# Substitutions in a minibinder against a Flavobacteriaceae protein

The target is the Endo/excinuclease amino terminal domain protein from Flavobacteriaceae.

Target sequence: MTKWYVYIMASKFDGILYIGYTNDLDSRVLEHKHKVNPKSFSARYNCDKLVYFEELEDESLASTRERQMKKWKREWKINLIEEMNPSWTELSLNWNLDIGKSRLFRK

Starting binder sequence: MKKDYIQKLKAEKEGDGYILSIYNIKKGKKMLLKKIKLTEEELRREVKTTRENVERNPKYEFVYEGDLKIN

A model of the two together, with the target as the first chain:
């Protein structure tokens, strides 16, 4: 079963934000960290910390959610991050992926 | 001003390393944010970084309870 995620990368606490979606969160985060695409926005602004993610049932929902979030004011993006992750701690390589599932019941 | 919430870090020794759990405590409810296996050196860095970031957030108090003593 393929799971889909919407996620936010940050350059640092209260830094520059990058929003994406993927069906392989671990690999996509590593691509950001290794700057596989050096011309990309995330590479240019060093958005290499995973600070938020949520699981969606399919690609269409993930794509729609990502598009919505990109249109939000910065304050709304920060509020979403801090609701899950107040310290902006790195969430990659986390054993507890269930934290993202609880977000589905709020929408 | 009273802090609204607590971010609590708990580190338990396991084998040659530690299991770090990070919790958010809101209105008495504890929610697990992150659980990861770390070496001692990685744990020291993670606790330091998390403390620094939490102290920048006016809504949260930082608490560390771990088998490894960290200043």

Every verdict on binding here comes from a predicted score for the interface, and the structures too are computed rather than measured.

## The binder's strands and helix

What happens when the starting design, the first template, takes Q7F in its first strand and L32Q in its third? The variant is inferior by the score. Binder Q7 hydrogen-bonds to target S87, while L32 only grazes target N96. Phenylalanine cannot make that bond, which may matter, but the variant has no reliable placement on the target, so its contacts are unknown. The template stays.

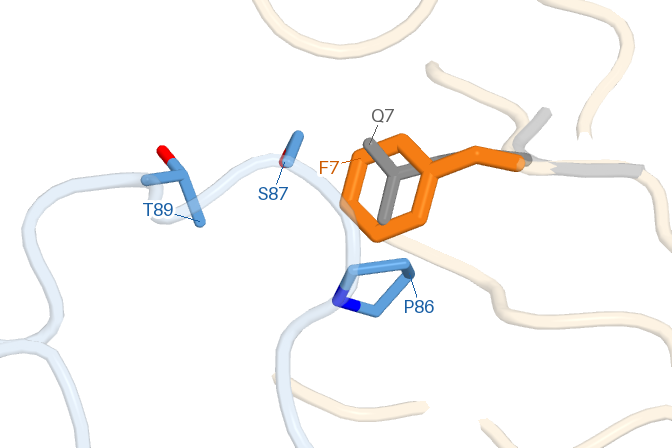
Q7F overlaid on the template's pose near target P86, S87 and T89, with the old side chain in gray, the new one in orange and target residues in blue. These views use one predicted model apiece and draw its polar contacts as dashes; a bond that most other predictions lack is treated as absent in the text.

How does the binder fare with N53Y in its helix and N57M in the following loop? It is expected to be a weaker binder, and both substitutions are dropped. N53 rests against target F13 and S87 and hydrogen-bonds to the S87 backbone, while N57 just reaches target E82 and P86. No dependable pose emerges, though a tyrosine ring could plausibly crowd the space that asparagine fills.

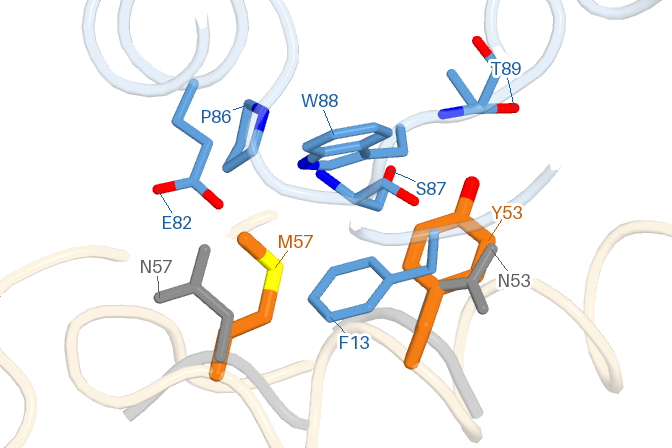
N53Y and N57M overlaid on the template's pose, among target F13, E82, P86 and S87.

What comes of pairing I36Y in the third strand with R56L in the helix? By the score, the pair is inferior, so the template holds. Binder I36 lies against target L93, and R56 against target F13. Both substitutions reshape a side chain used for packing, but the new complex is too uncertain to show whether either contact survives.

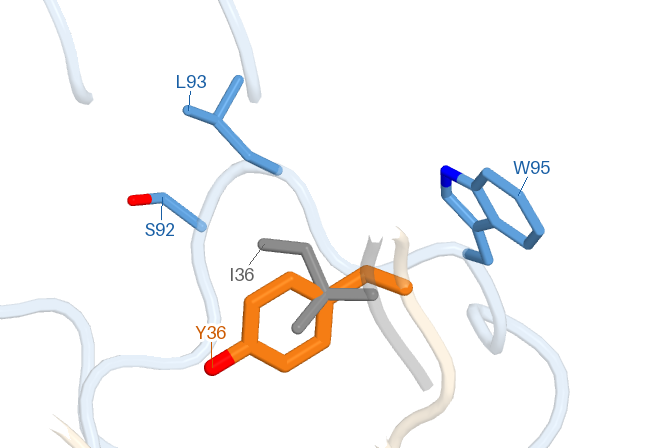
I36Y overlaid on the template's pose, beside target S92, L93 and W95.

Do I22W in the second strand and K35R in the third change the prediction? They give a binder expected to be weaker, and neither is kept. I22 brushes target T89. K35 hydrogen-bonds through its backbone to target N94 and W95 and also leans on W95. Arginine could preserve backbone bonds, so the bulky tryptophan is a possible culprit, although no trustworthy pose confirms this.

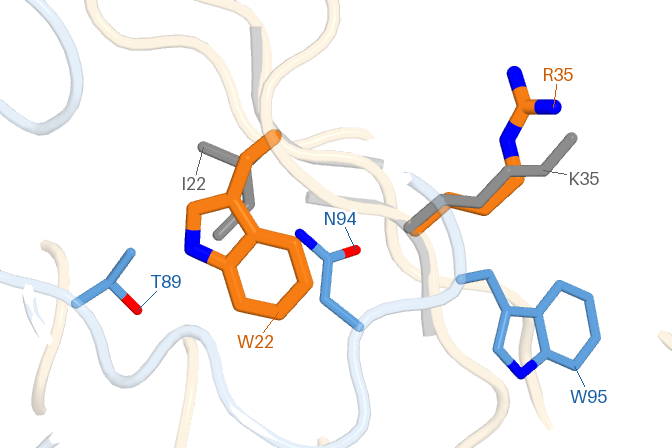
K35R and I22W overlaid on the template's pose, with target T89, N94 and W95.

What about two aromatic substitutions on the strands, Q7W and K34Y? This design is inferior by the score and is set aside. Besides altering the partner of target S87, it removes binder K34, which hydrogen-bonds to target T89 and the E90 backbone and lies against N94. Rigid rings may fit these polar sites poorly, but their placement is unresolved.

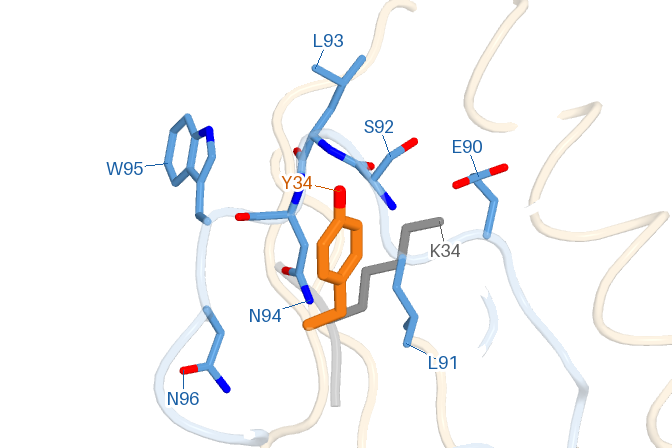
K34Y overlaid on the template's pose, along the target stretch from E90 to N96.

## Around target E83 and S87

What is the effect of Y5R in the first strand together with Y60W in a loop? The result is expected to be a far stronger binder and becomes the template. Y5 has no lasting contact, whereas R5 forms a salt bridge with target E83. W60 keeps the tyrosine's packing against target P86 and adds a hydrogen bond to the E82 backbone. Arginine complements an acidic side chain, and a broad ring suits proline, so either or both could account for the gain.

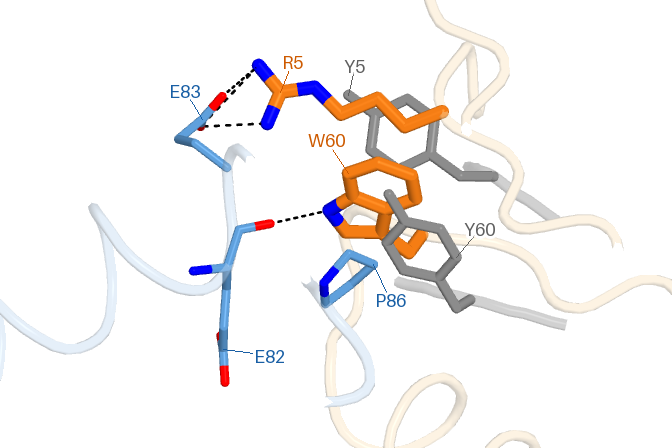
Y60W and Y5R beside target E82, E83 and P86.

How does this template respond to R5I and the helix substitution R56E? The variant is far inferior by the score, so both arginines stay. Isoleucine cannot continue the salt bridge to target E83, and glutamate replaces a side chain that lies against target F13. With no credible pose to inspect, one inference is that a more negative binder suits this acidic patch badly.

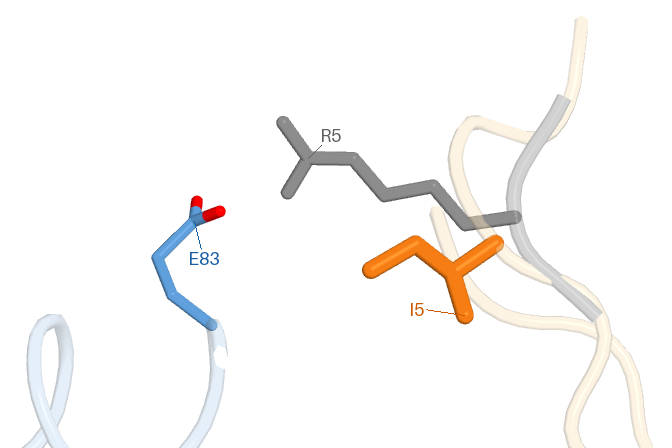
R5I overlaid on the template's pose, next to target E83.

Where do two helix substitutions, K48R and T50I, lead? They make a design that is superior by the score, and both are carried forward. Binder position 48 has no persistent contact as lysine or arginine, while position 50 sits against target S87 before and after. The larger, nonpolar isoleucine may fill that space more fully, but the unchanged partners leave the gain unexplained.

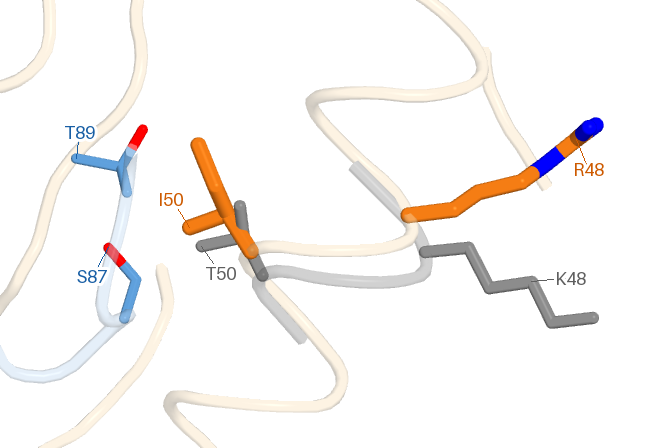
T50I and K48R, shown with target S87 and T89.

## The third strand and its surroundings

What follows from L33F in the third strand and V54A in the helix? A much weaker binder is expected, and the template is unchanged. F33 meets target M84, N85 and L91 just as leucine does, but A54 loses valine's contact with target S87. The binder shifts, bringing I36 and L38 against target L93 and I50 against target T89. Hydrogen bonds from K34 and E46 to target T89 disappear, as does the one from W60 to the target E82 backbone. The added packing apparently fails to compensate.

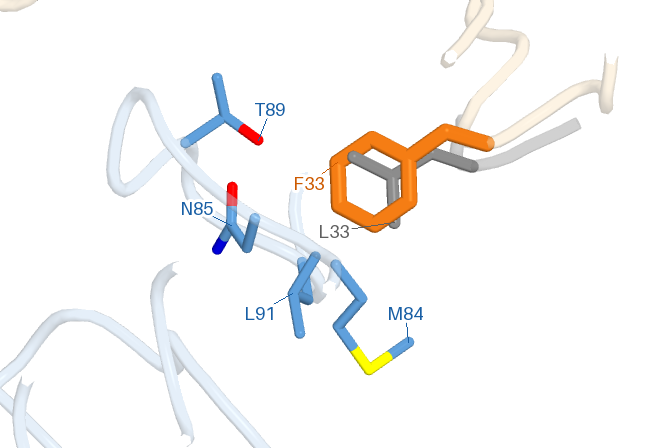
L33F among target M84, N85, T89 and L91.

Does the conservative pair I22V and K34R make a difference? It does: the design is far inferior by the score and is discarded. Binder position 22 still skims target T89. R34 keeps the lysine's hydrogen bonds to target T89 and the E90 backbone, but rests on E90 instead of L93. As the pose moves, binder L33 gains a backbone-to-backbone bond with target S92, and binder E46 loses its bond to T89. Leaving the nonpolar L93 may be part of the cost.

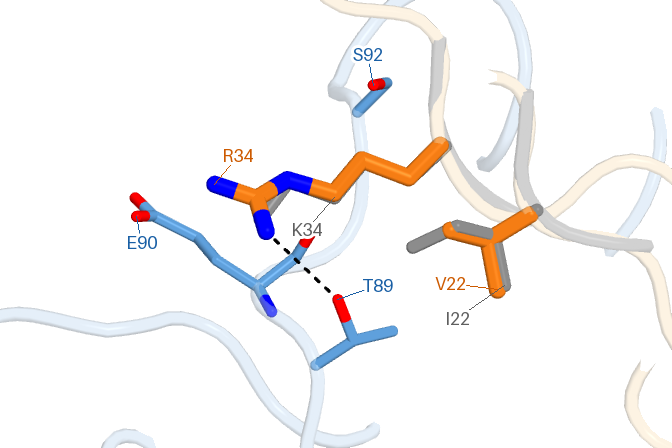
K34R and I22V near target T89, E90 and S92, with the old binder overlaid on the new pose.

And if the third strand takes K34L and I36V? That design is expected to be a stronger binder, and it becomes the template. L34 gives up the hydrogen bonds to target T89 and E90 but stays against L93. V36 settles onto target L93 and N94, where isoleucine only grazes L93. This suggests that nonpolar fit outweighs those bonds here. Binder E46 again loses its bond to target T89, so that loss alone is unlikely to explain the previous two trials.

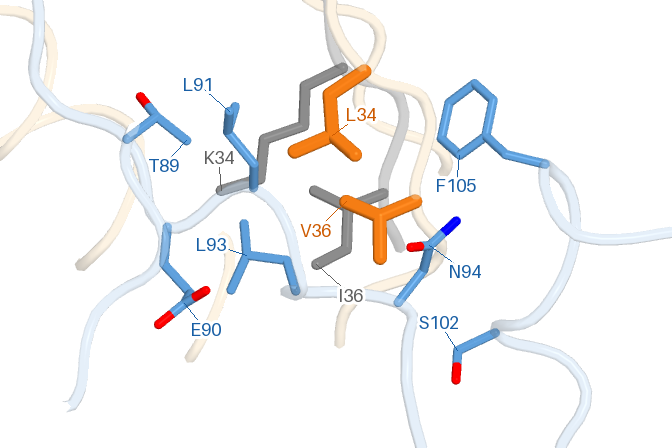
K34L and I36V with target T89, E90, L91, L93 and N94.

How do K35F on the strand and N53A on the helix compare with the template? By the score they are far inferior, and neither is retained. F35 preserves the backbone hydrogen bond to target N94. A53 still touches target F13 and S87 but lacks the amide that bonds to the S87 backbone. That missing bond is a likely cause, though the phenylalanine may contribute.

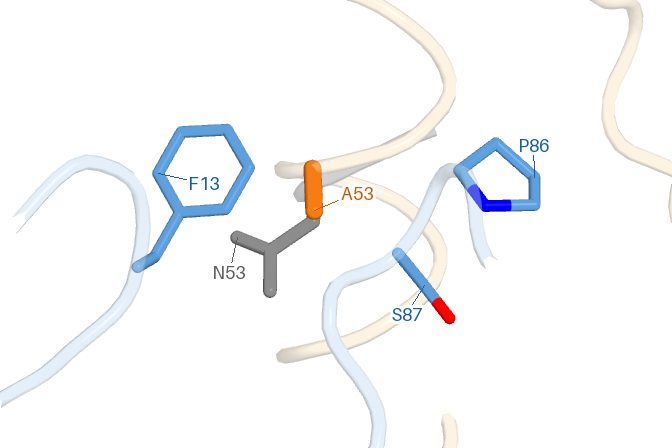
N53A beside target F13, P86 and S87.

What does K35R do when its partner is I22L? The expectation is a weaker binder, so the template stands. L22 makes fuller contact with target T89 than isoleucine does, and R35 holds the same backbone bond to target N94. No contact is visibly lost, and the contacts do not explain the decline.

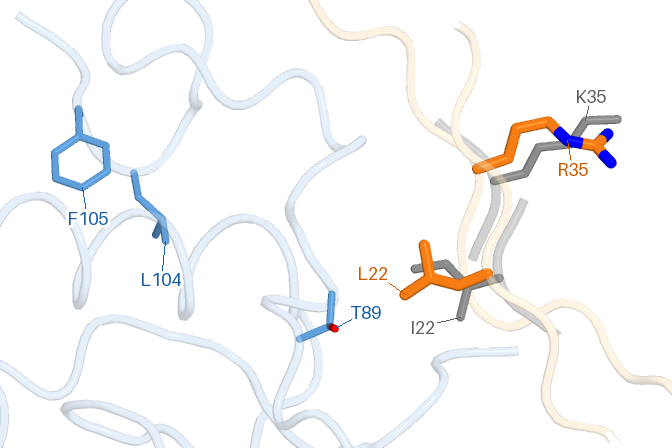
K35R and I22L, shown with target T89, L104 and F105.

Is anything altered by L32F in the third strand and E46I in the helix? The variant comes out inferior by the score and is not kept. Binder position 32 has no regular partner in either form, and position 46 only brushes target L93 in both. The added nonpolar surface finds no new packing, but why it costs something is unclear.

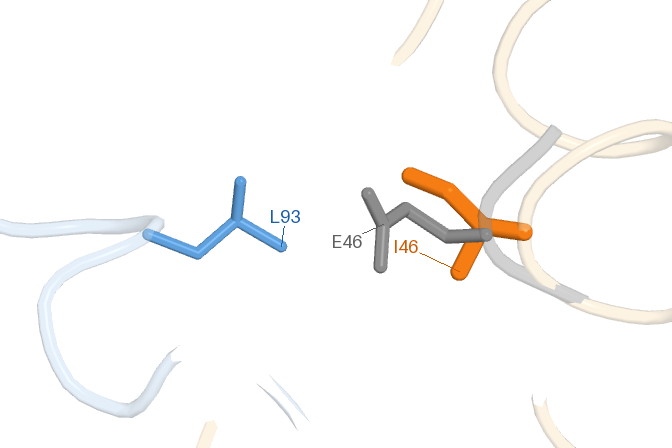
E46I next to target L93.

What happens with the smaller side chains of I19T, in the second strand, and L34A? This binder is expected to be far weaker, and both substitutions are dropped. Position 19 has no consistent target contact before or after. A34 loses leucine's packing against target L93 and scarcely reaches T89 and E90, which suggests that alanine is too short for the site.

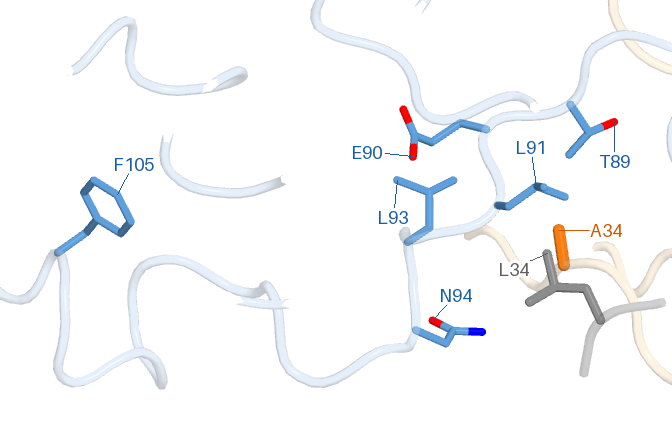
L34A facing target T89, E90, L91 and L93.

How does L34I fare alongside K26E in the second strand? The pair is far inferior by the score, leaving the template in place. K26 forms a salt bridge with target E83 and a hydrogen bond to its backbone, and E26 keeps neither. I34 touches target L91 and N94 as well as L93. Putting a negative charge near E83 is the readiest explanation, although isoleucine's different branching could also matter.

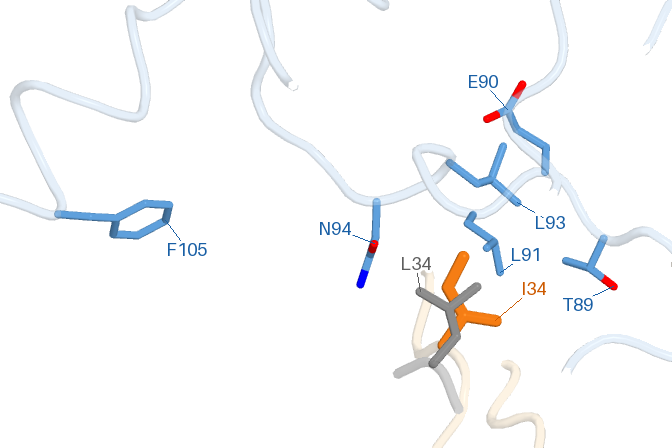
L34I amid target L91, L93, N94 and F105.

What results from L32A, L34F and K37Y, all in the third strand? A far weaker binder is expected, and none is carried forward. Position 32 remains without a steady partner, and Y37 skims target R103 in addition to the L104 that lysine skims. F34 spreads across target T89, L91, L93 and N94, where leucine rests on L93. These wider contacts do not explain the drop. The ring may fit awkwardly, but this trial does not isolate it.

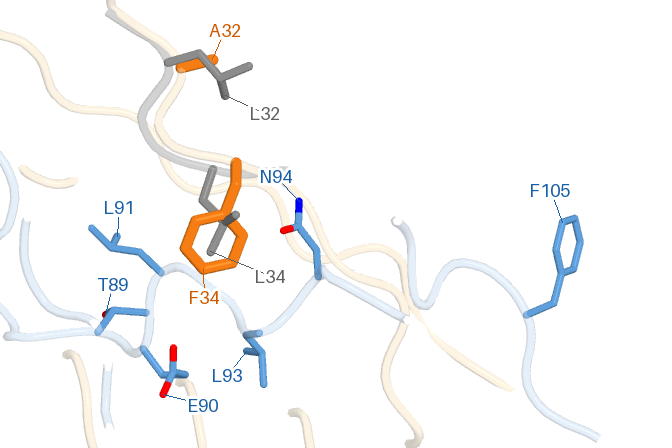
L34F and L32A, shown with target T89, L91, L93 and N94.

## Around target D14, E82 and P86

What do the loop substitutions K27D, N57R and D67K bring? The design is superior by the score and becomes the template with all three. N57 hydrogen-bonds to target E82, whereas R57 forms salt bridges with target D14 and E82 and lies against F13 and E82. Its long, positively charged side chain seems well matched to two acids beside a ring. Binder positions 27 and 67 have no stable contact before or after, though indirect effects remain possible.

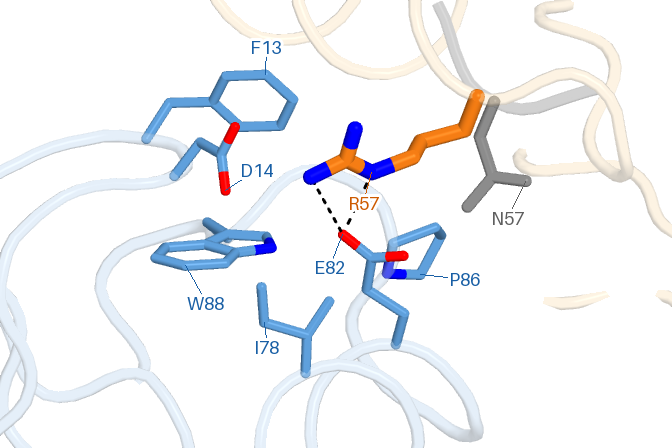
N57R among target F13, D14, E82 and P86.

How does the binder take K26R in the second strand together with W60Y in the loop? It is expected to be a weaker binder, so K26 and W60 remain. R26 reproduces the lysine's salt bridge and backbone bond with target E83. Y60 packs against target P86 and hydrogen-bonds to the E82 backbone, a bond W60 lacks in this template, and binder L33 gains contact with target N85. These contacts offer no clear reason for the decline.

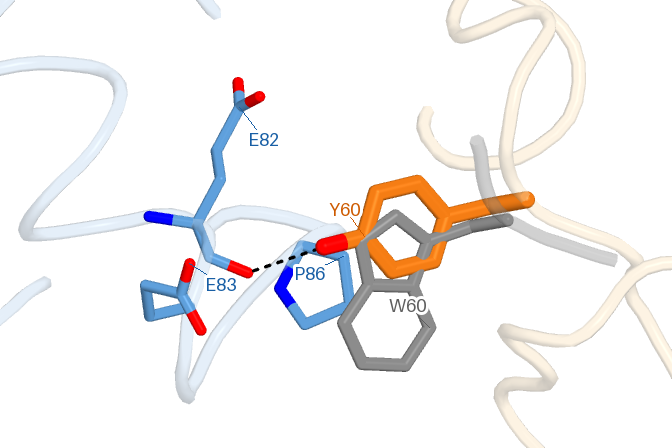
W60Y beside target E82, E83 and P86.

## The whole interface

The best design overall carries Y5R, K27D, K34L, I36V, K48R, T50I, N57R, Y60W and D67K. It is far superior to the start by the score, and its interface is predicted with confidence.

Final binder sequence: MKKDRIQKLKAEKEGDGYILSIYNIKDGKKMLLLKVKLTEEELRREVRTIRENVERRPKWEFVYEGKLKIN

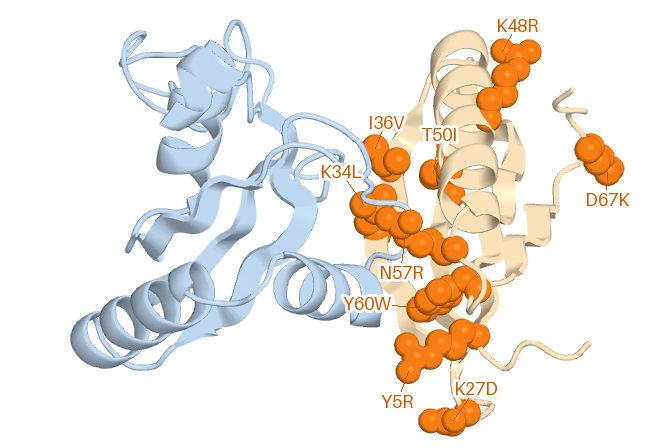
The whole final complex, with the target in pale blue, the binder in pale orange and side chains that differ from the start as orange spheres.

What does this target want from a binder? Since every trial combines substitutions, the preferences at single positions are inferences. The predictions favor positive side chains facing the target's acids: binder R5 and K26 at target E83, and binder R57 at target D14 and E82.

Around target F13, P86 and S87, they favor amides at binder positions 7 and 53 to hydrogen-bond with S87, supported by the aliphatic I50 and V54. Binder W60 supplies a broad ring for target P86, and binder R56 lies against target F13.

Along the third strand, they favor medium-sized aliphatic side chains. Binder L33, L34 and V36 together cover target M84, L91, L93 and N94, while the backbone of binder K35 bonds to N94.

The predictions argue against removing positive charge near target E83, trimming binder positions 34, 53 or 54 to alanine, and adding aromatic rings to the strands. They also give no assurance that a similar side chain or a wider set of contacts will help: at binder position 34, the designs with isoleucine or phenylalanine touch more target residues than the leucine template, yet are expected to bind far more weakly.